# Fitting a minibinder to a bacterial acyltransferase

A tryptophan, lying between an asparagine and an aspartate in the sequence, marks one side of a helical, largely hydrophobic site. The site belongs to our target, a phospholipid/glycerol acyltransferase domain-containing protein from Pseudomonadota. Every structure and binding effect described here is computed, not measured.

The target: MNDHLQRPEALPTLRQRTALRVLQLFGWKLYFKPLPGPHGIVVVYPHTSNWDFPIGLVAKWALDLPFRWLAKDSLFRGAMGRLMRYWGGIAVDRSSPMGATRQLAQKMLKEDWCWVAITPEGTRGYRPHWKSGFYHLARTANVPLLLVSFDYKKKELRVTATLDLSGDVEADMEAIRGVYRDVTALYPENAAPIRLAPRDDNEAQRKRA

The starting minibinder, 74 residues long: SEEIEEEILKRLSKYSPELAKAFKKLKKRDPELFTGLITFVEFFKKDDEGGNLDIVILVLAVLIAEMAEEEEEE

Co-folded model of the target and the binder:
């Protein structure tokens, strides 16, 4: 079951081959399937370590795919901000979650190609559930999820599983749990259980009411 | 930051003189982005409990090579 394992000699450019060799030098295997379309939400889980970021950047370069990614706006100040934007970062204003979701969905669909990476845990420390922003964003934009996993025990980075959300939250979350069932975080005690907060479905509707 | 700049140059030169040249060229071409790279390395150097600074340097090496290739192709 080593389908979609990337090999440096099969990659078309020196940059991609070098990036994958860097990942392999540190023990990582990269699995990739072509994306189902030009727009989507990349779900990155588990996210318990700052090291996920440099590993993810090198993987992005190995695949030659210009994934965008969300991060808190404090990372986008000064010279660091220039670098973060250069690497595809998108600053998130946490003070207006509803407006941020709609604006991001519109931005995604306006571009010819846009996949946005989100860490649904929202923090590298423990949280008893996922935030629901990724779900609502994907539903609002009507785009698929790409379920990316960082398995620190197996040293596998998988960019292979996609899911079209049905709108049945329980069924969709069960499908997501299935993809991540055997994946081990760097700090497993900090990985959030794969479930939404009890009232996430109604949060945006409640604010309207 | 000058200490970090010299450390980056030392490590890049060990892997490739071409990367060290690209790093120096970046300082002149885009000083703000260059400062961002220094800040990024400083961040991970403070967080480096297992001596994994080389992975951060190698990430930067790939980035720097990418930037140099984009310049030449234009």
């Amino acid at each position: 079951m080593n389908d979609h394992l990337q090999r440096p000699e099969a990659l078309p450019t020196l940059r991609q081959r070098t990036a994958l060799r860097v990942l392999q030098l540190f023990g990582w295997k990269l699995y990739f399937k072509p994306l189902p379309g030009p727009h989507g939400i990349v779900v990155v889980y588990p996210h318990t370590s700052n090291w996920d970021f440099p590993i993810g950047l090198v993987a992005k370069w190995a695949l030659d795919l210009p994934f965008r990614w969300l991060a808190k706006d404090s990372l986008f100040r000064g010279a660091m901000g220039r670098l973060m934007r250069y690497w595809g970062g998108i600053a998130v204003d946490r003070s207006s979650p509803m407006g941020a979701t709609r604006q991001l969905a519109q931005k995604m669909l306006k571009e010819d190609w846009c996949w946005v990476a989100i860490t649904p845990e929202g923090t590298r420390g423990y949280r008893p559930h996922w935030k629901s922003g990724f779900y609502h964003l994907a539903r609002t934009a009507n785009v698929p999820l790409l379920l990316v996993s960082f398995d620190y025990k197996k040293k596998e980075l998988r960019v292979t599983a996609t899911l079209d959300l049905s709108g049945d939250v329980e069924a969709d979350m069960e499908a997501i749990r299935g993809v991540y069932r055997d994946v081990t975080a760097l700090y497993p005690e900090n990985a959030a259980p794969i479930r939404l907060a009890p009232r996430d479905d109604n949060e945006a509707q409640r604010k309207r009411a | 930051s000058e200490e970090i700049e010299e450390e980056i140059l030392k490590r890049l030169s060990k892997y490739s003189p071409e990367l060290a040249k690209a790093f120096k060229k970046l300082k002149k071409r885009d000083p703000e982005l260059f400062t961002g790279l220094i800040t990024f390395v400083e961040f991970f150097k403070k967080d480096d409990e297992g001596g994994n600074l080389d992975i951060v340097i190698l990430v930067l090496a790939v980035l720097i090579a990418e930037m140099a290739e984009e310049e030449e192709e234009e």

The binder meets the site with its third and fourth helices and nearby loops. Each design mutates the running best version of the binder and is compared with it.

## 1. What does glutamate 32 to tyrosine do?

Predicted binding is unchanged. This third-helix position gives up a salt bridge with the target's Arg82 for hydrogen bonds to the backbone of Gly78 and Ala79, apparently an even trade. The starting design remains the running best.

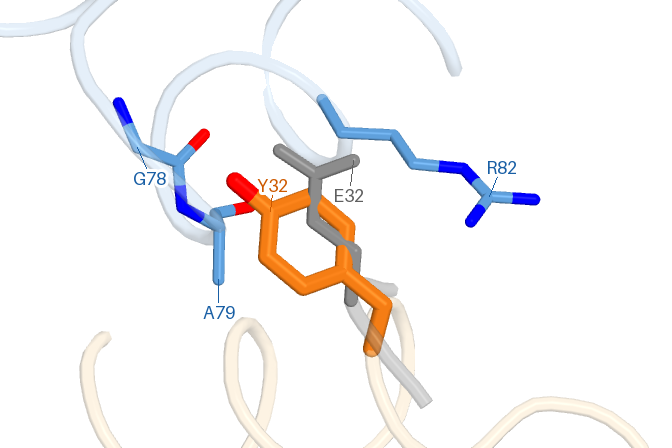
Glutamate 32 to tyrosine beside the target's Gly78, Ala79 and Arg82, with the old side chain gray, the new one orange and target residues blue. Here and below, any dashes link polar atoms that lie close in one sampled model; only those that persist from model to model count as bonds in the text.

## 2. What about leucine 33 to arginine with threonine 35 to valine?

The pair is predicted to be tolerated, with no gain to carry forward. Arg33 holds on to the target's Leu83 but loses Tyr86, while Val35 rests on the target's Ala79 as threonine did. The binder shifts, and its Asp30 loses a salt bridge to the target's Arg82.

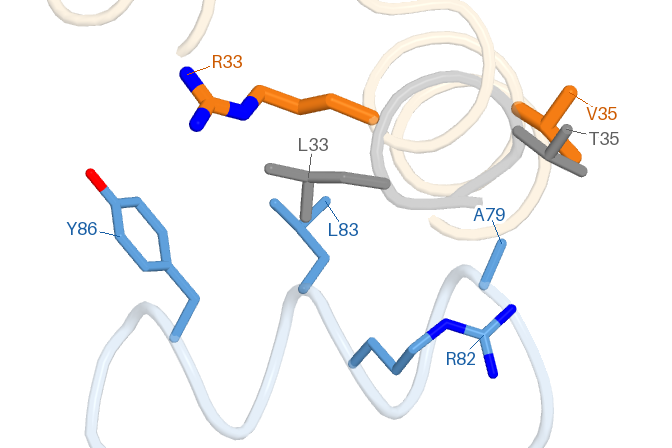
Leucine 33 to arginine and threonine 35 to valine, with the target's Ala79, Arg82, Leu83 and Tyr86.

## 3. How do phenylalanine 40 to isoleucine, aspartate 47 to lysine and valine 62 to tyrosine fare?

Computed binding goes down, and the design is dropped. Originally, Phe40 nestles among the target's Phe53, Leu83 and Trp87, Asp47 hydrogen-bonds to its Asn50, and Val62 meets its Ala19, Val22 and Trp61. The variant cannot be placed reliably, so the cause stays open.

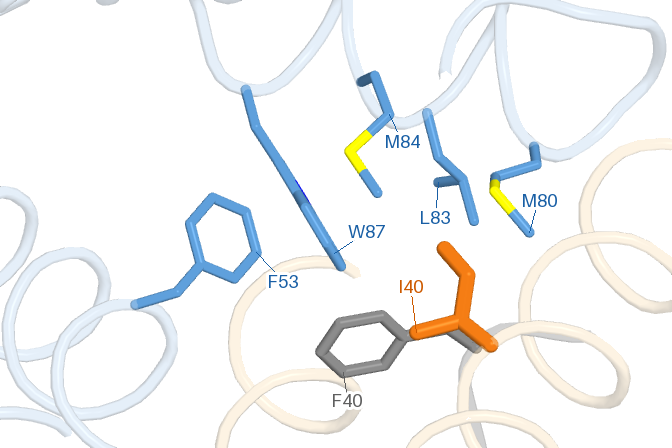
Phenylalanine 40 to isoleucine, with the target's Phe53, Met80, Leu83, Met84 and Trp87.

## 4. What follows from leucine 58 to arginine and glutamate 69 to alanine?

Predicted binding holds steady, and neither is kept. In the fourth helix, Leu58 touches the target's Phe26; arginine also reaches Val22 and Leu25, presumably with its hydrocarbon stem. Glu69 only grazes the target's Arg15, so alanine has little to lose.

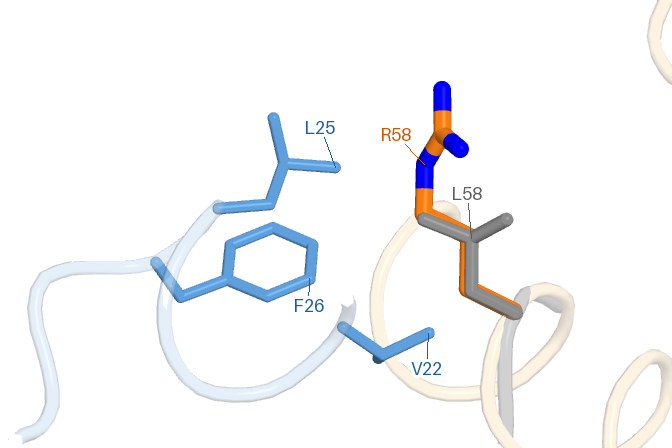
Leucine 58 to arginine, with the target's Val22, Leu25 and Phe26.

## 5. Does leucine 33 to isoleucine matter?

The mutation is predicted to be tolerated, leaving the running best in place. The similarly sized isoleucine preserves contact with the target's Leu83 and Tyr86 and adds Arg82, without evident benefit.

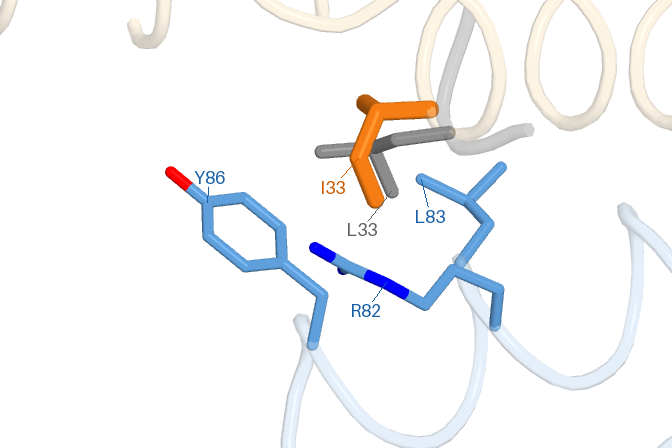
Leucine 33 to isoleucine, with the target's Arg82, Leu83 and Tyr86.

## 6. What happens with phenylalanine 40 to histidine and glutamate 66 to isoleucine?

Predicted binding is reduced, so both are discarded. Histidine brings polarity to a hydrophobic pocket, and isoleucine cannot replace Glu66's salt bridge with the target's Arg15. Either could matter, but the modelled complex is too uncertain to say.

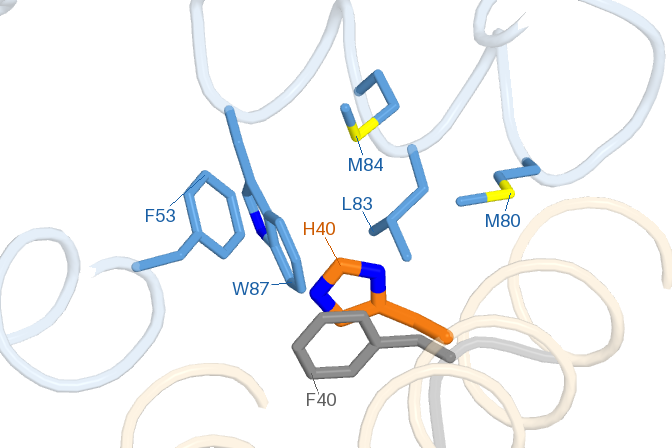
Phenylalanine 40 to histidine, with the target's Phe53, Met80, Leu83, Met84 and Trp87.

## 7. What is the effect of valine 59 to threonine?

Computed binding goes up, making this the running best. Threonine keeps valine's branched shape but swaps a methyl for a hydroxyl. It stays against the target's Val58 and Trp61 and trades Pro54 for Leu57. Meanwhile the binder's loop residue Glu49 gains hydrogen bonds to the target's Ser49 and Trp51, so the benefit may be indirect.

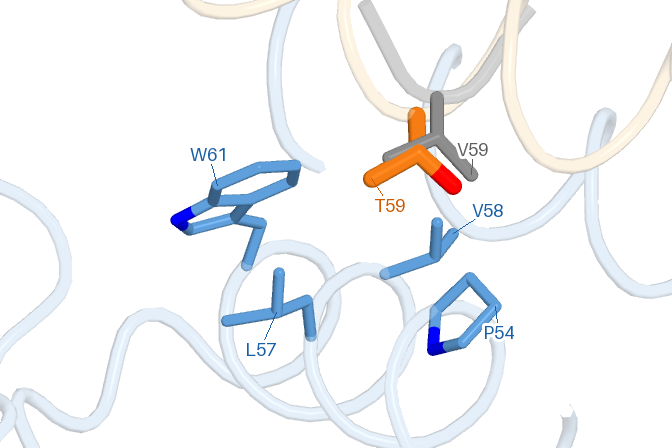
Valine 59 to threonine, with the target's Pro54, Leu57, Val58 and Trp61.

## 8. How about glutamate 49 to leucine, valine 62 to proline and glutamate 66 to isoleucine?

The combination is predicted to be damaging and is set aside. No dependable binding arrangement emerges, though there are several suspects. Leucine cannot make Glu49's side-chain hydrogen bonds, proline tends to disrupt helices, and isoleucine removes the charge paired with the target's Arg15.

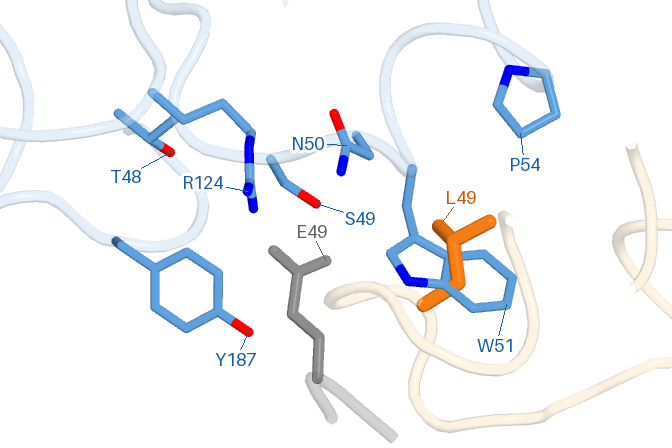
Glutamate 49 to leucine, laid onto the earlier design's pose, with the target's Thr48, Ser49, Asn50, Trp51, Pro54, Arg124 and Tyr187.

## 9. What do glutamate 32 to aspartate and phenylalanine 44 to tyrosine bring?

Predicted binding stays about the same, as does the running best. The shorter Asp32 still pairs with the target's Arg82 but no longer lies against Ala79. Tyr44 retains the ring's contacts with the target's Asn50, Trp51 and Pro54 and adds a hydrogen bond to the Asn50 backbone.

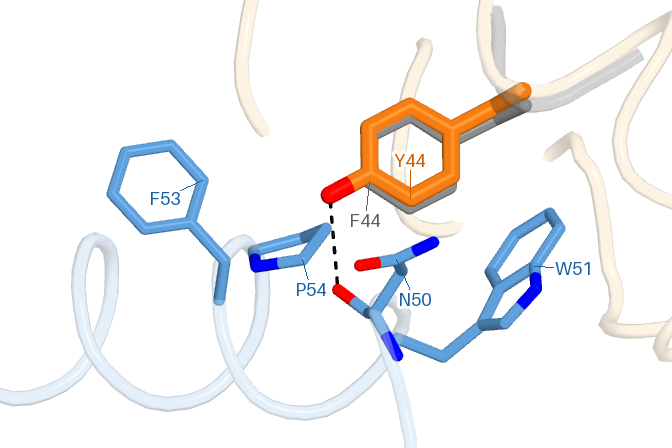
Phenylalanine 44 to tyrosine, with the target's Asn50, Trp51, Phe53 and Pro54.

## 10. What comes of aspartate 47 to lysine with leucine 63 to threonine?

Predicted binding is improved, and both join the running best. Like leucine, Thr63 leans on the target's Tyr86, but it also hydrogen-bonds to Trp87. Position 47 only brushes the target before and after. That points toward the threonine, although this design does not separate the two.

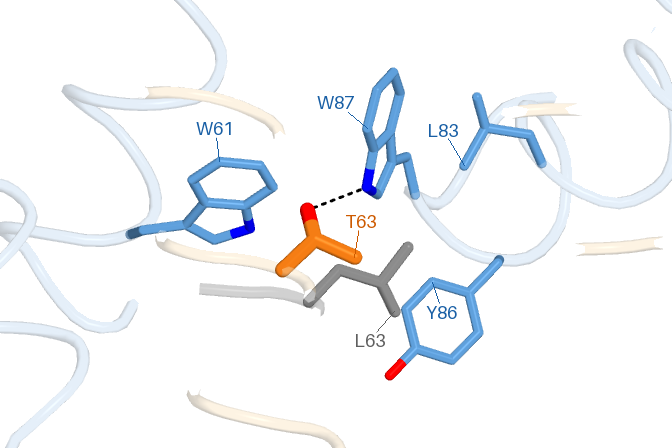
Leucine 63 to threonine, with the target's Trp61, Leu83, Tyr86 and Trp87.

## 11. What does phenylalanine 40 to tryptophan change?

Computed binding is essentially level, and the design is not adopted. The larger ring occupies the same pocket, gaining the target's Pro54 and losing Met80. There seems to be room for either aromatic.

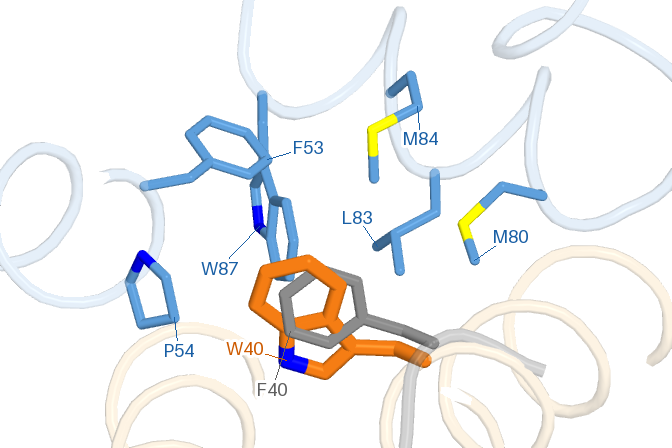
Phenylalanine 40 to tryptophan, with the target's Phe53, Pro54, Met80, Leu83, Met84 and Trp87.

## 12. And phenylalanine 40 to tryptophan with phenylalanine 44 to methionine and isoleucine 55 to leucine?

This trio is predicted to be advantageous and becomes the running best. Trp40 again reaches the target's Pro54, and flexible Met44 keeps its predecessor's partners. Leu55 extends from the target's Phe26 and Trp51 to Pro54 and Ile55. Since tryptophan alone is neutral, the gain probably involves the other mutations, or how all three fit around the target's Pro54.

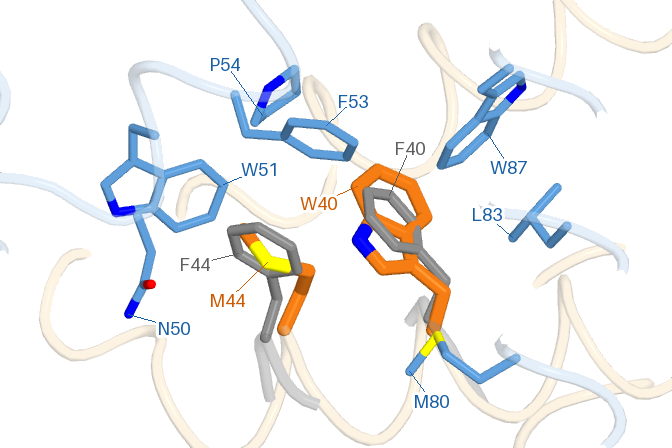
Phenylalanine 40 to tryptophan and phenylalanine 44 to methionine, with the target's Asn50, Trp51, Phe53, Pro54, Met80, Leu83 and Trp87.

## 13. Where do valine 56 to phenylalanine and glutamate 66 to aspartate lead?

Computed binding falls, and neither is retained. Asp66 preserves the salt bridge to the target's Arg15 and adds a hydrogen bond to Tyr86. Bulky Phe56, however, moves from the target's Trp51 to Pro54, and the binder's Met44 loses Trp51 too. That loosening may contribute, as may the binder's Lys47 nearing the target's like-charged Arg124.

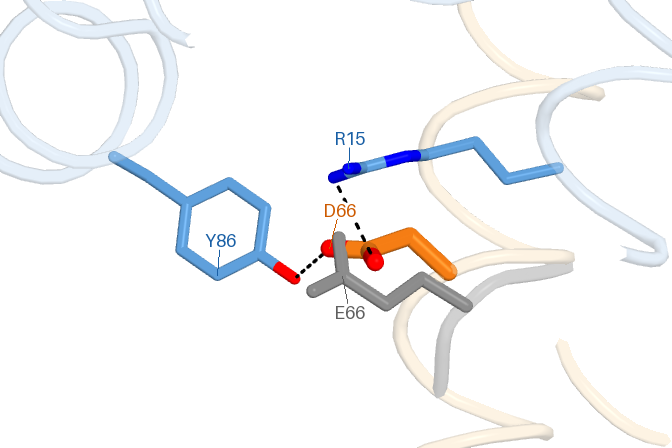
Glutamate 66 to aspartate, with the target's Arg15 and Tyr86.

## 14. How do threonine 39 to isoleucine, leucine 55 to glycine and glutamate 66 to arginine do?

Predicted binding is sharply reduced, and the design is rejected. Ile39 sits more firmly on the target's Met80, but Gly55 has no side chain to fill the space by the target's Phe26, Trp51 and Pro54. Arg66 turns a salt bridge with the target's Arg15 into a meeting of positive charges. The gap and the repulsion are both plausible causes.

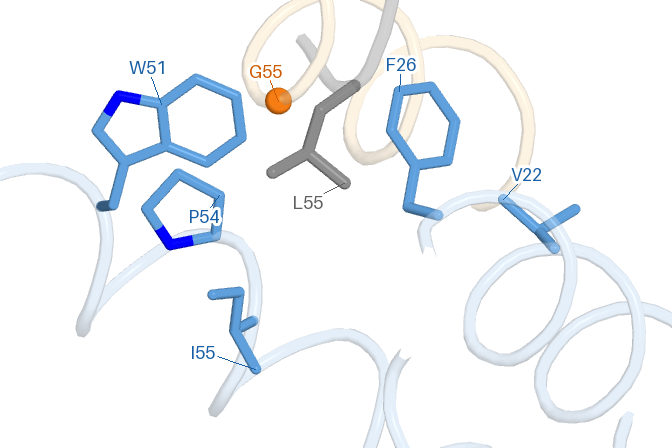
Leucine 55 to glycine, with the target's Val22, Phe26, Trp51, Pro54 and Ile55.

## 15. What about glycine 36 to tyrosine with asparagine 52 to isoleucine?

Together they are predicted to be severely damaging, and the running best stands. Gly36 lies close to the target's Ala79, Met80 and Leu83, where a ring may not fit. Loop residue Asn52 skims the target's Phe26 and Trp51. Without a trustworthy model of the variant complex, crowding is only a guess.

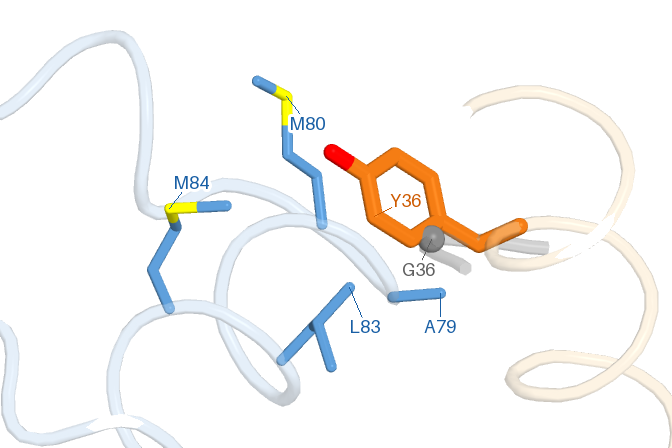
Glycine 36 to tyrosine, with the target's Ala79, Met80, Leu83 and Met84.

## 16. What do isoleucine 38 to valine and valine 62 to isoleucine do?

Computed binding rises, and both are kept. Position 38 has no lasting contact with the target either way. Ile62 meets the same target residues as valine (Arg15, Thr18, Ala19 and Trp61), perhaps more snugly. Elsewhere, the binder's Asp48 and Glu70 gain hydrogen bonds to the target's Trp51 and Tyr86, respectively.

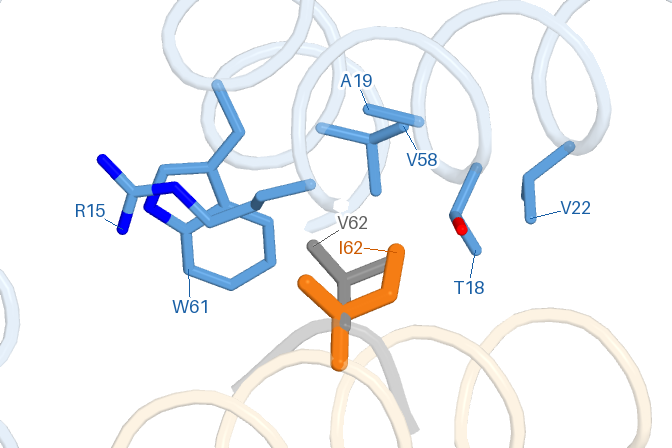
Valine 62 to isoleucine, with the target's Arg15, Thr18, Ala19, Val22, Val58 and Trp61.

## What this target wants

Design 16 is the best overall, with a confidently modelled interface and far better predicted binding than the start. It carries Val38, Trp40, Met44, Lys47, Leu55, Thr59, Ile62 and Thr63.

Its sequence: SEEIEEEILKRLSKYSPELAKAFKKLKKRDPELFTGLVTWVEFMKKKDEGGNLDLVILTLAITIAEMAEEEEEE

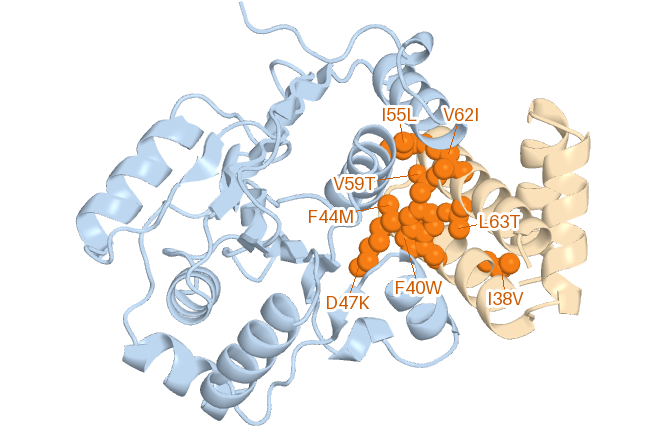
The final complex, with the target pale blue, the binder pale orange and side chains that differ from the start as orange spheres.

The predictions favor a hydrophobic center: a large aromatic at binder position 40 against the target's Phe53, Leu83 and Trp87, methionine or an aromatic at 44 beside its Trp51, and leucine at 55 reaching its Phe26 and Pro54. Along the fourth helix, they favor small, polar threonines at 59 and 63, near the target's Trp61 and Trp87, and a branched aliphatic residue at 62. Glutamate at 66 appears to suit the target's Arg15, while binder positions 32, 33 and 58 are forgiving.

Designs with poorer predicted binding suggest avoiding bulk at 36 or 56, a smaller side chain at 40, glycine at 55, proline or tyrosine at 62, and a neutral or positive residue at 66. Each of these appears only alongside other mutations, so none is an established cause.